Student: The site centers on a glutamate in a loop, with a proline close by on either side. It belongs to a MIP18 family-like domain-containing protein, and the binder is a nanobody.

Target: MAGEVTQERVMEALKEVYDPEIPFNVVDLGLVYGVEVDGRKVKVKMTLTAIGCPMSYFLVEMVRDVIKEKIPEVEDVEVDLVFDPPWTPDRIKPEVRRLLGI

Starting nanobody: EVQLVESGGGVVQPGGSLRLSCAASGFTFNNYLMYWYRQAAGIERELIASITSGGTAFYVDSVKGRFTISRDNSENTMYLQMNSLRAEDTGLYYCAARDVRSLGIPPSEALYWGQGTLVTVSS

Computed backbone of the complex, before any changes:
């Protein structure tokens, strides 16, 4: 049903965004620190698996593109890359850690 | 003594196919994320595909649908099947590997690299 932009819809869309270097979605990798929705504007607070990753630009673009594709009602997506607290592998969902062998 | 050795490069006409191989030695292959990168003349090396030990793969848009990454963990070998080749696919193709246990560790020297195999697509 088309309609309200919600945090739940944004989180579901983010499960379609895959990290190029660790090919699991950004939610399961523990990269999403928060989502804020204000009407049709979305702010995603997220991190990277390592500082200085050359794929960071592509990941930010993928997040924007996928949210707009999956939630056509969204007018604006802001991605806020943060590095505090630092990401660690402990943030990876347990079943994904098992599949990676960590 | 980690070694990655690419093979299978060559000259092919547009629309043709090639299969690249990367033979790995000196480490436990199943513990590594594996990658294909390519480098066209005058351009920085770019990631084109990645694969986990379990077979989960990622492709950049420019090769999605035309290239297939795979690995045979029992033979310590990764492959890249390249179909519908175009002139812009010309370049050096590098195999790379990253230990999954190094995730979250500062990234100096996280990747091991092969020497590359040349692919030329020309009529």
């Amino acid at each position: 049903m088309a309609g309200e932009v919600t945090q739940e819809r944004v989180m579901e869309a983010l499960k379609e965004v895959y990290d190029p270097e660790i090919p699991f979605n950004v939610v399961d990798l523990g990269l999403v620190y928060g989502v804020e929705v204000d009407g049709r504007k979305v702010k995603v607070k997220m991190t990277l698996t390592a500082i200085g990753c050359p794929m960071s630009y592509f990941l930010v673009e993928m997040v924007r593109d996928v949210i707009k594709e999956k939630i056509p009602e969204v007018e604006d997506v802001e991605v806020d890359l943060v590095f505090d607290p630092p990401w660690t592998p402990d943030r990876i969902k347990p079943e994904v850690r098992r599949l990676l062998g960590i | 003594e980690v070694q990655l050795v690419e093979s299978g490069g060559g000259v092919v006409q547009p629309g043709g196919s090639l299969r690249l191989s990367c033979a790995a030695s000196g480490f436990t292959f199943n513990n590594y994320l594996m990658y294909w990168y390519r480098q066209a003349a005058g351009i920085e090396r770019e990631l084109i595909a990645s694969i986990t030990s379990g077979g989960t793969a990622f492709y950049v848009d420019s090769v999605k649908g035309r290239f297939t990454i795979s690995r045979d963990n029992s033979e310590n070998t990764m492959y890249l099947q390249m179909n519908s080749l175009r002139a812009e696919d010309t370049g050096l193709y590098y195999c790379a590997a990253r230990d999954v246990r190094s995730l979250g560790i500062p990234p100096s020297e996280a990747l091991y690299w092969g020497q590359g195999t040349l692919v030329t697509v020309s009529s």

How do they meet?

Tutor: All structures and binding effects here are computed, with none measured experimentally. Numbering runs sequentially along each chain, without an antibody scheme. The glutamate is target E21. Binder Y35 in CDR1 rests against it and hydrogen-bonds to its backbone, while S50 in CDR2 bonds to the backbone of target P20. Binder L47 and F58 also meet P20, and T52 and T56 meet target P23. In CDR3, V100 touches target I102 and L103 touches target I22. Each trial is compared with the parent, the best design so far.

Student: Can the L33P+Y35F variant out-bind the parent?

Tutor: No, it is predicted to fall far short, with no reliable bound arrangement. In CDR1, L33 only grazes the target, but proline could distort the binder's backbone. Phenylalanine lacks the hydroxyl with which Y35 presumably bonds to target E21. Either substitution could be responsible.

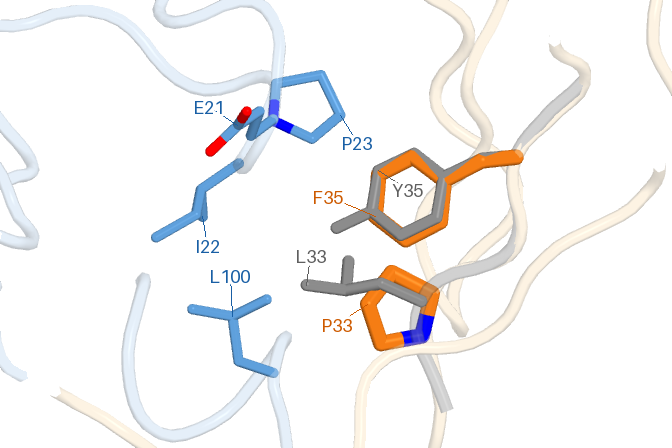
L33P+Y35F laid onto the parent's pose near target E21, I22 and P23, with old side chains gray, new ones orange and target residues blue. These views use one predicted model apiece and draw its polar contacts as dashes; the discussion ignores those that don't recur across predictions.

Student: Is Y35D+L103Q expected to enhance or reduce affinity?

Tutor: It is expected to reduce it greatly, and no convincing complex emerges. Aspartate would put a negative charge near target E21, while glutamine makes the CDR3 contact with target I22 polar. Both seem unsuitable, though their effects cannot be separated.

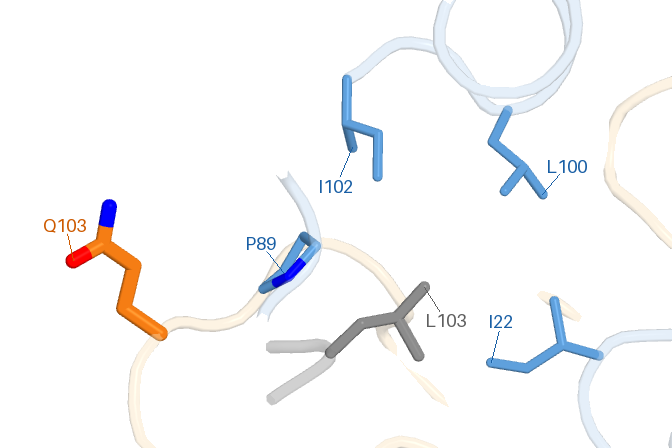
L103Q laid onto the parent's pose near target I22, P89, L100 and I102.

Student: Is Y35L+G104D predicted to strengthen or weaken binding?

Tutor: It is predicted to weaken it sharply, leaving the binder's placement uncertain. Leucine cannot supply Y35's hydrogen bond to target E21. In CDR3, G104 only brushes target T49 and W87, and this pair cannot tell us what aspartate does there.

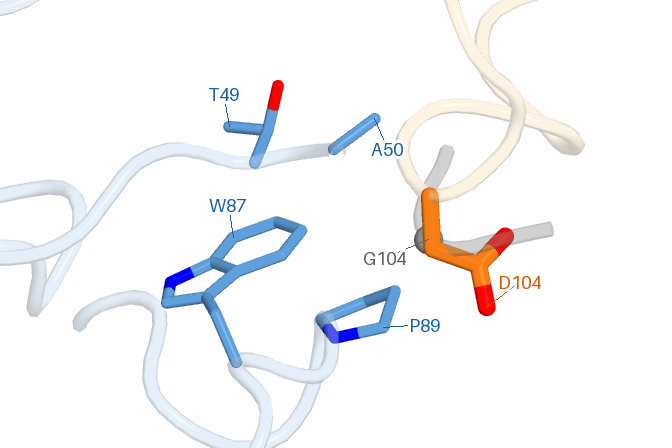
G104D beside target T49, A50, W87 and P89.

Student: Is the T56N variant predicted to be a stronger binder than the parent?

Tutor: Yes, stronger in the prediction. This CDR2 position shifts its contact from target P23 to F24. Asparagine's flat amide extends farther than threonine and may sit better against the aromatic ring. T56N is carried forward.

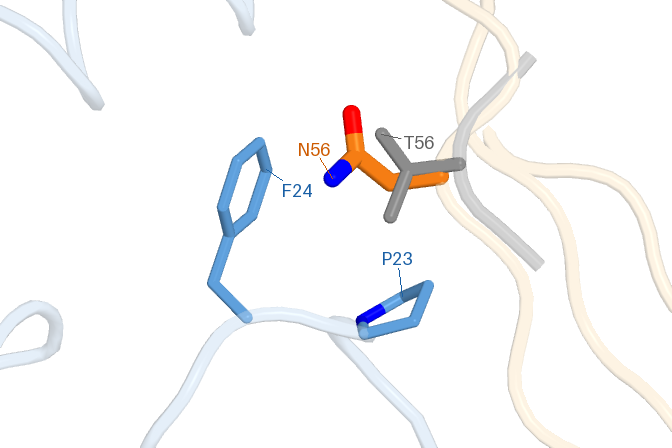
T56N beside target P23 and F24.

Student: Would F58L+V100L be expected to bind less well than the parent?

Tutor: Yes, much weaker binding is predicted, without a dependable pose. In the parent, binder F58 in CDR2 lies against target P20, F58 and M62, and binder V100 meets target I102. Both substitutions remain hydrophobic, which suggests that shape matters at one or both positions.

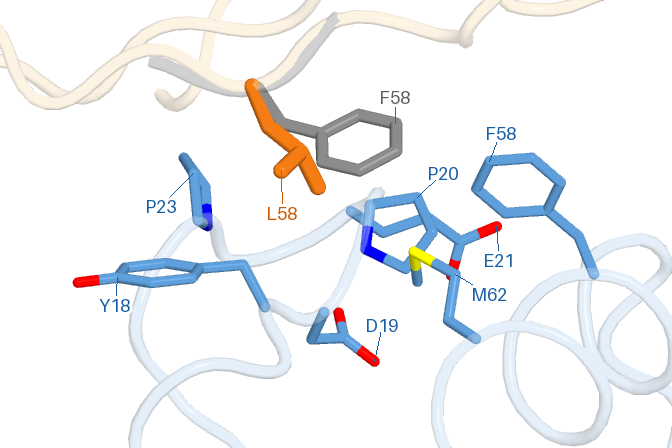
Binder F58L laid onto the parent's pose near target Y18, P20, F58 and M62.

Student: What happens to binding when the binder carries G104D+P107S?

Tutor: Predicted binding improves. In CDR3, D104 settles against target W87, which glycine hardly reaches, and S107 hydrogen-bonds to target E21 where proline only rests on it. Either gain may outweigh the lost contact between framework L47 and target M55. Both substitutions join the parent, and their success points to Y35L as the likelier problem in Y35L+G104D.

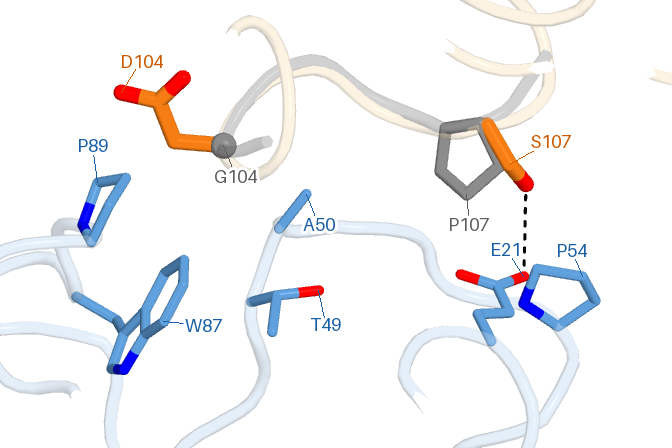
G104D+P107S among target E21, T49, A50 and W87.

Student: Can S50T+D104N out-bind this parent?

Tutor: No, it falls short in the model. Binder T50 keeps the backbone bond to target P20 and adds contact with P23, while N104 touches target W87 and P89. Binder L47 gains target E21, but binder F58 loses target F58. That loss or the removed charge might matter, though the contacts give no clear explanation.

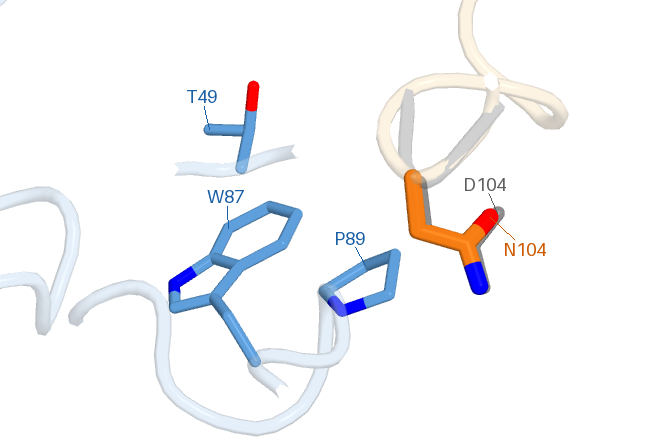
D104N beside target T49, W87 and P89.

Student: Is S50F+N56M expected to be affinity-enhancing or affinity-reducing?

Tutor: It is expected to be strongly reducing, and the binder finds no trustworthy placement. Phenylalanine removes the small hydroxyl side chain at target P20 and probably crowds that loop. Methionine also replaces the amide beside target F24, so the blame may be shared.

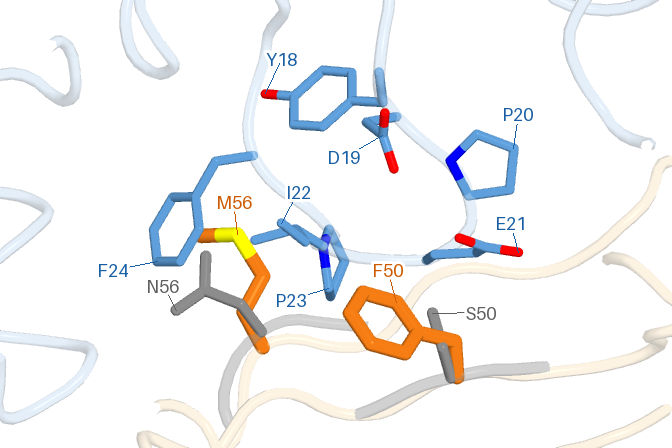
S50F+N56M laid onto the parent's pose near target P20, E21, P23 and F24.

Student: Is P106N+S107Y predicted to strengthen or weaken binding?

Tutor: It is predicted to weaken it. In CDR3, P106 rests on target A50, whereas asparagine finds no lasting partner. Y107 lies against target E21 without serine's hydrogen bond, and binder D104 loses target W87. Removing a rigid proline or adding a bulky ring may shift this stretch of the loop.

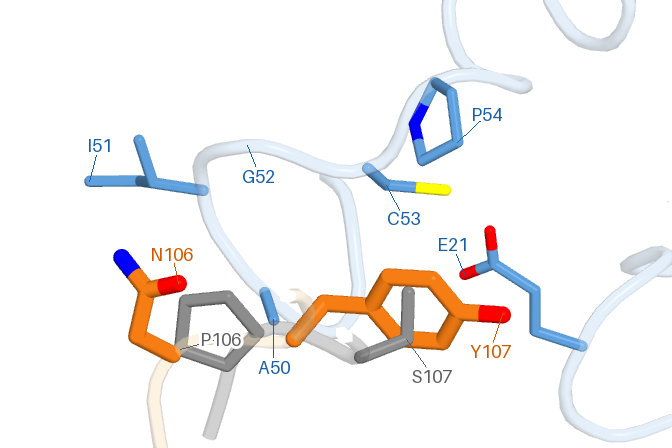
P106N+S107Y near target E21, A50 and I51.

Student: Is Y35F+R101Y predicted to be a stronger binder than the parent?

Tutor: No, it is modeled as weaker. In CDR3, R101 has no consistent contact, while Y101 bonds to the backbone of target G101 and touches I102. However, F35 keeps only the packing against target E21, losing the hydrogen bond, and binder R98 loses its salt bridge to E21. The gains apparently fail to repay the losses at that glutamate.

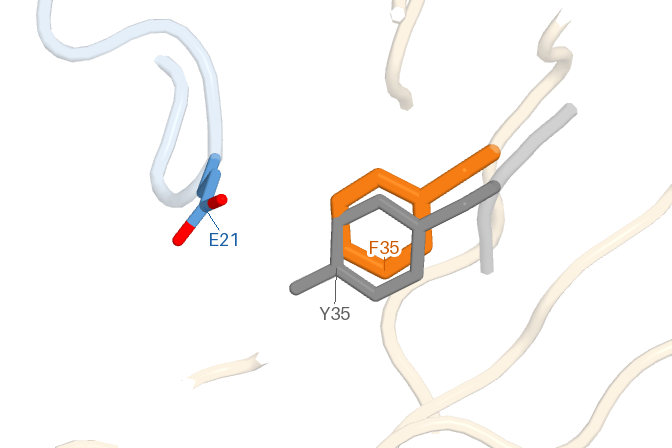
Y35F beside target E21.

Student: Would V100W+L103M be expected to bind less well than the parent?

Tutor: Yes, far weaker binding is predicted. Binder W100 keeps target I102 and adds P89, M103 retains leucine's contacts with target I22 and W87, and S50 gains target P23. Yet binder R98, D104 and P106 lose their interactions with target E21, W87 and A50, respectively. Extra bulk may be displacing the rest of CDR3.

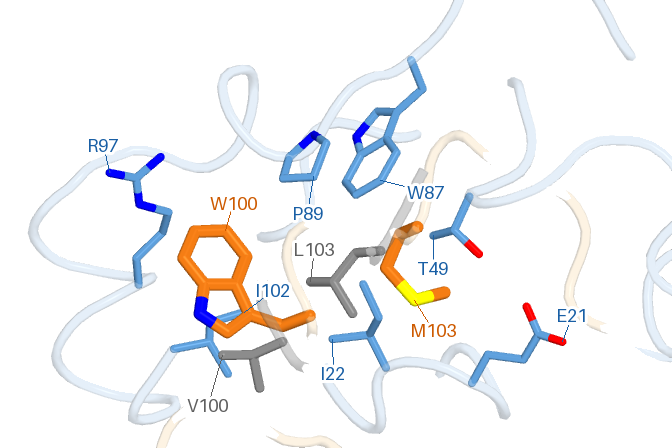
V100W+L103M among target I22, W87, P89 and I102.

Student: What happens to binding with L103V+P106I?

Tutor: Predicted binding deteriorates greatly. Binder V103 still meets target I22 and W87 and adds P89, but I106 only skims target A50 and I51, where proline sits against A50. Losing proline may unsettle the loop, although these modest contact changes hardly explain so large a drop.

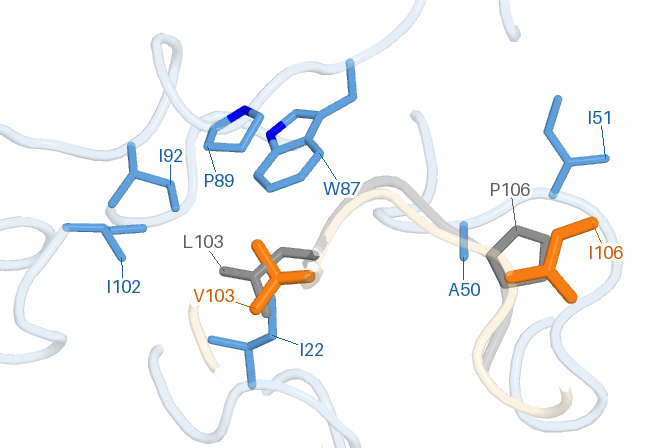
L103V+P106I near target I22, A50, I51 and W87.

Student: Can G54A+A57T out-bind the parent?

Tutor: Yes, it is predicted to. In CDR2, G54 has no regular partner, and alanine's methyl group reaches the hydrophobic L99 in a target helix. Position 57 only grazes target P23 before and after. The contacts suggest G54A as the cause, but no variant isolates it. Both substitutions are carried forward.

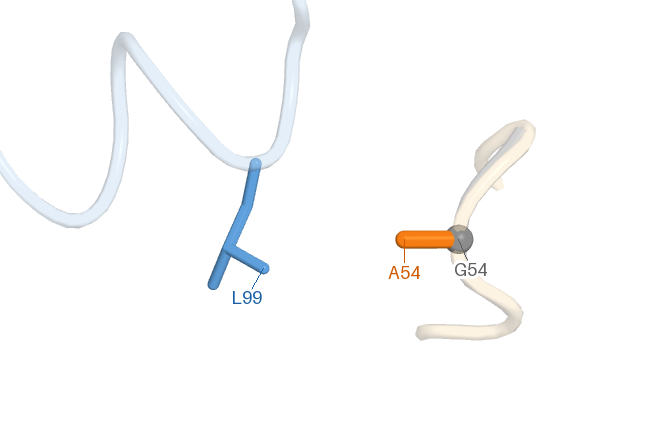
G54A beside target L99.

Student: Is Y35V+S53T expected to enhance or reduce affinity?

Tutor: It is expected to reduce it severely, with no credible bound pose. Valine has neither the reach nor the hydroxyl that tyrosine offers target E21. S53 in CDR2 only brushes target L99, so Y35V is the likelier cause, though threonine's extra methyl group could contribute.

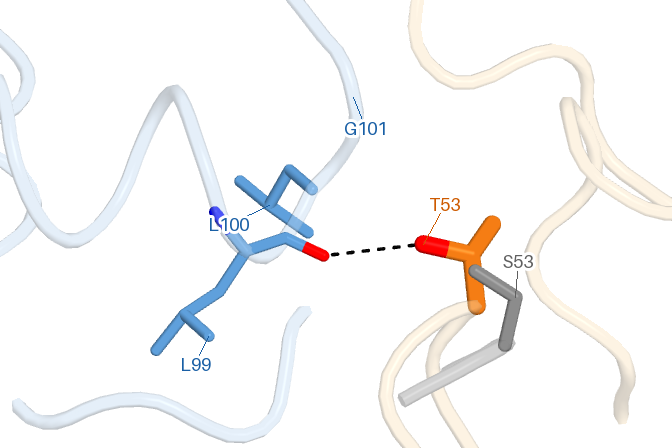
S53T near target L99, L100 and G101.

Student: Is S53W+N56W predicted to strengthen or weaken binding?

Tutor: It is predicted to weaken it greatly, and the complex becomes uncertain. Large indole rings replace a serine at the edge of target L99 and an asparagine against target F24. There may simply be too little room between CDR2 and the target.

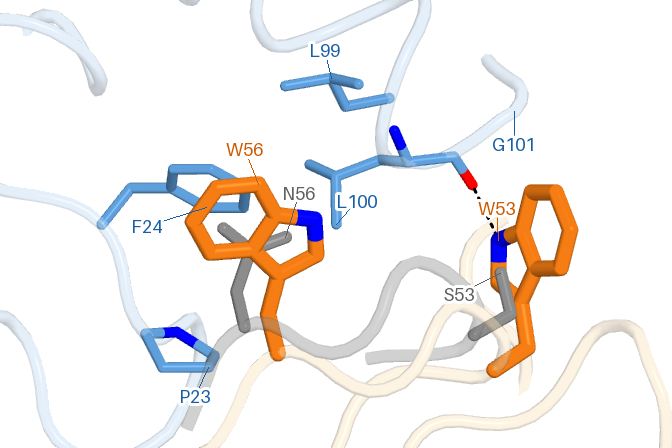
S53W+N56W near target P23, F24 and L99.

Student: Is T57W+D104T predicted to be a stronger binder than the parent?

Tutor: No, it is computed to be about equivalent, so the parent stays. Even as tryptophan, binder position 57 scarcely meets target P23, suggesting that it points away from the interface. T104 keeps target W87 but drops the P89 contact that D104 makes in this parent. A negative charge at 104 therefore seems dispensable.

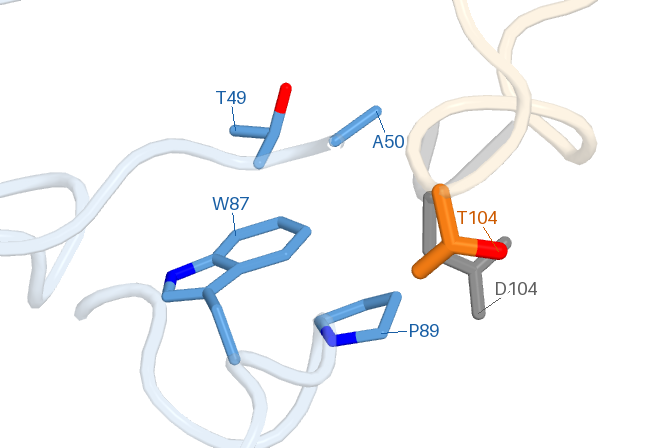
D104T near target T49, A50, W87 and P89.

Student: Would A54M+F58V be expected to bind less well than the parent?

Tutor: Yes, weaker binding is predicted. Although longer, M54 only grazes target L99, which alanine sits against. Binder V58 keeps the ring's contacts with target Y18 and P20 and adds P23. Elsewhere, binder L47 gains target E21 and D104 loses target W87. Methionine may fit poorly, or valine may cover the surface less well than a ring.

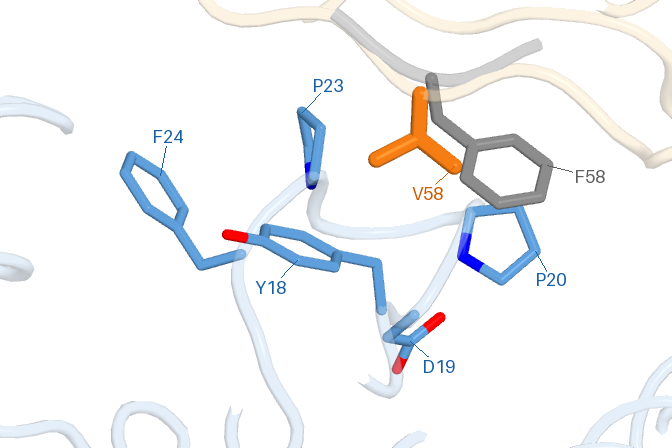
Binder F58V near target Y18, P20 and P23.

Student: What happens to binding when the binder carries Y35H?

Tutor: Predicted binding deteriorates sharply. Histidine still lies against target E21, and binder L47 gains contact there too, but the backbone hydrogen bond disappears. The shorter ring probably cannot reach as far as tyrosine's hydroxyl. With no accompanying substitution, this loss traces to position 35.

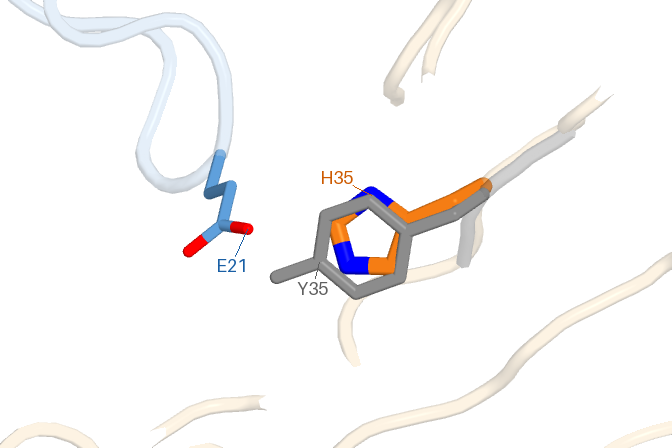
Y35H beside target E21.

Student: Which design comes out best overall?

Tutor: The one carrying G54A+T56N+A57T+G104D+P107S. It is predicted to bind far better than the starting nanobody, and its interface is modeled with confidence.

Final nanobody: EVQLVESGGGVVQPGGSLRLSCAASGFTFNNYLMYWYRQAAGIERELIASITSAGNTFYVDSVKGRFTISRDNSENTMYLQMNSLRAEDTGLYYCAARDVRSLDIPSSEALYWGQGTLVTVSS

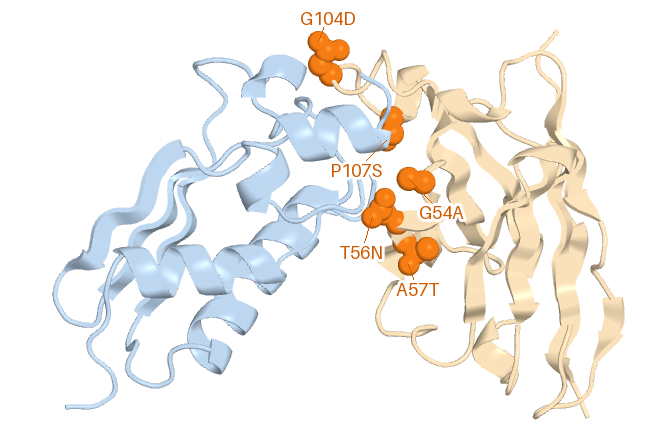
The whole final complex, with the target pale blue, the binder pale orange and side chains that differ from the start as orange spheres.

Student: What does this target want from a binder?

Tutor: The predictions favor well-placed polar contacts on the target's P20 and E21 loop. That means tyrosine at binder position 35 and serine at 50 for the backbone hydrogen bonds, with R98 forming a salt bridge and S107 a hydrogen bond to E21.

Around these, they favor close packing without added bulk. CDR2 offers alanine at 54 to target L99, asparagine at 56 to F24, threonine at 52 to P23 and F24, and phenylalanine at 58 to Y18 and P20, with framework L47 also on P20. CDR3 offers valine at 100 to target I102, leucine at 103 to I22 and W87, proline at 106 to A50, and aspartate, or perhaps threonine, at 104 to W87. Binder position 57 appears tolerant.

Above all, the predictions argue against replacing Y35. Variants with large rings at 50, 53, 56 or 100, or without binder F58 or P106, also fare poorly, though that evidence comes from paired substitutions. New contacts seem a poor bargain when they cost the existing bonds to target E21.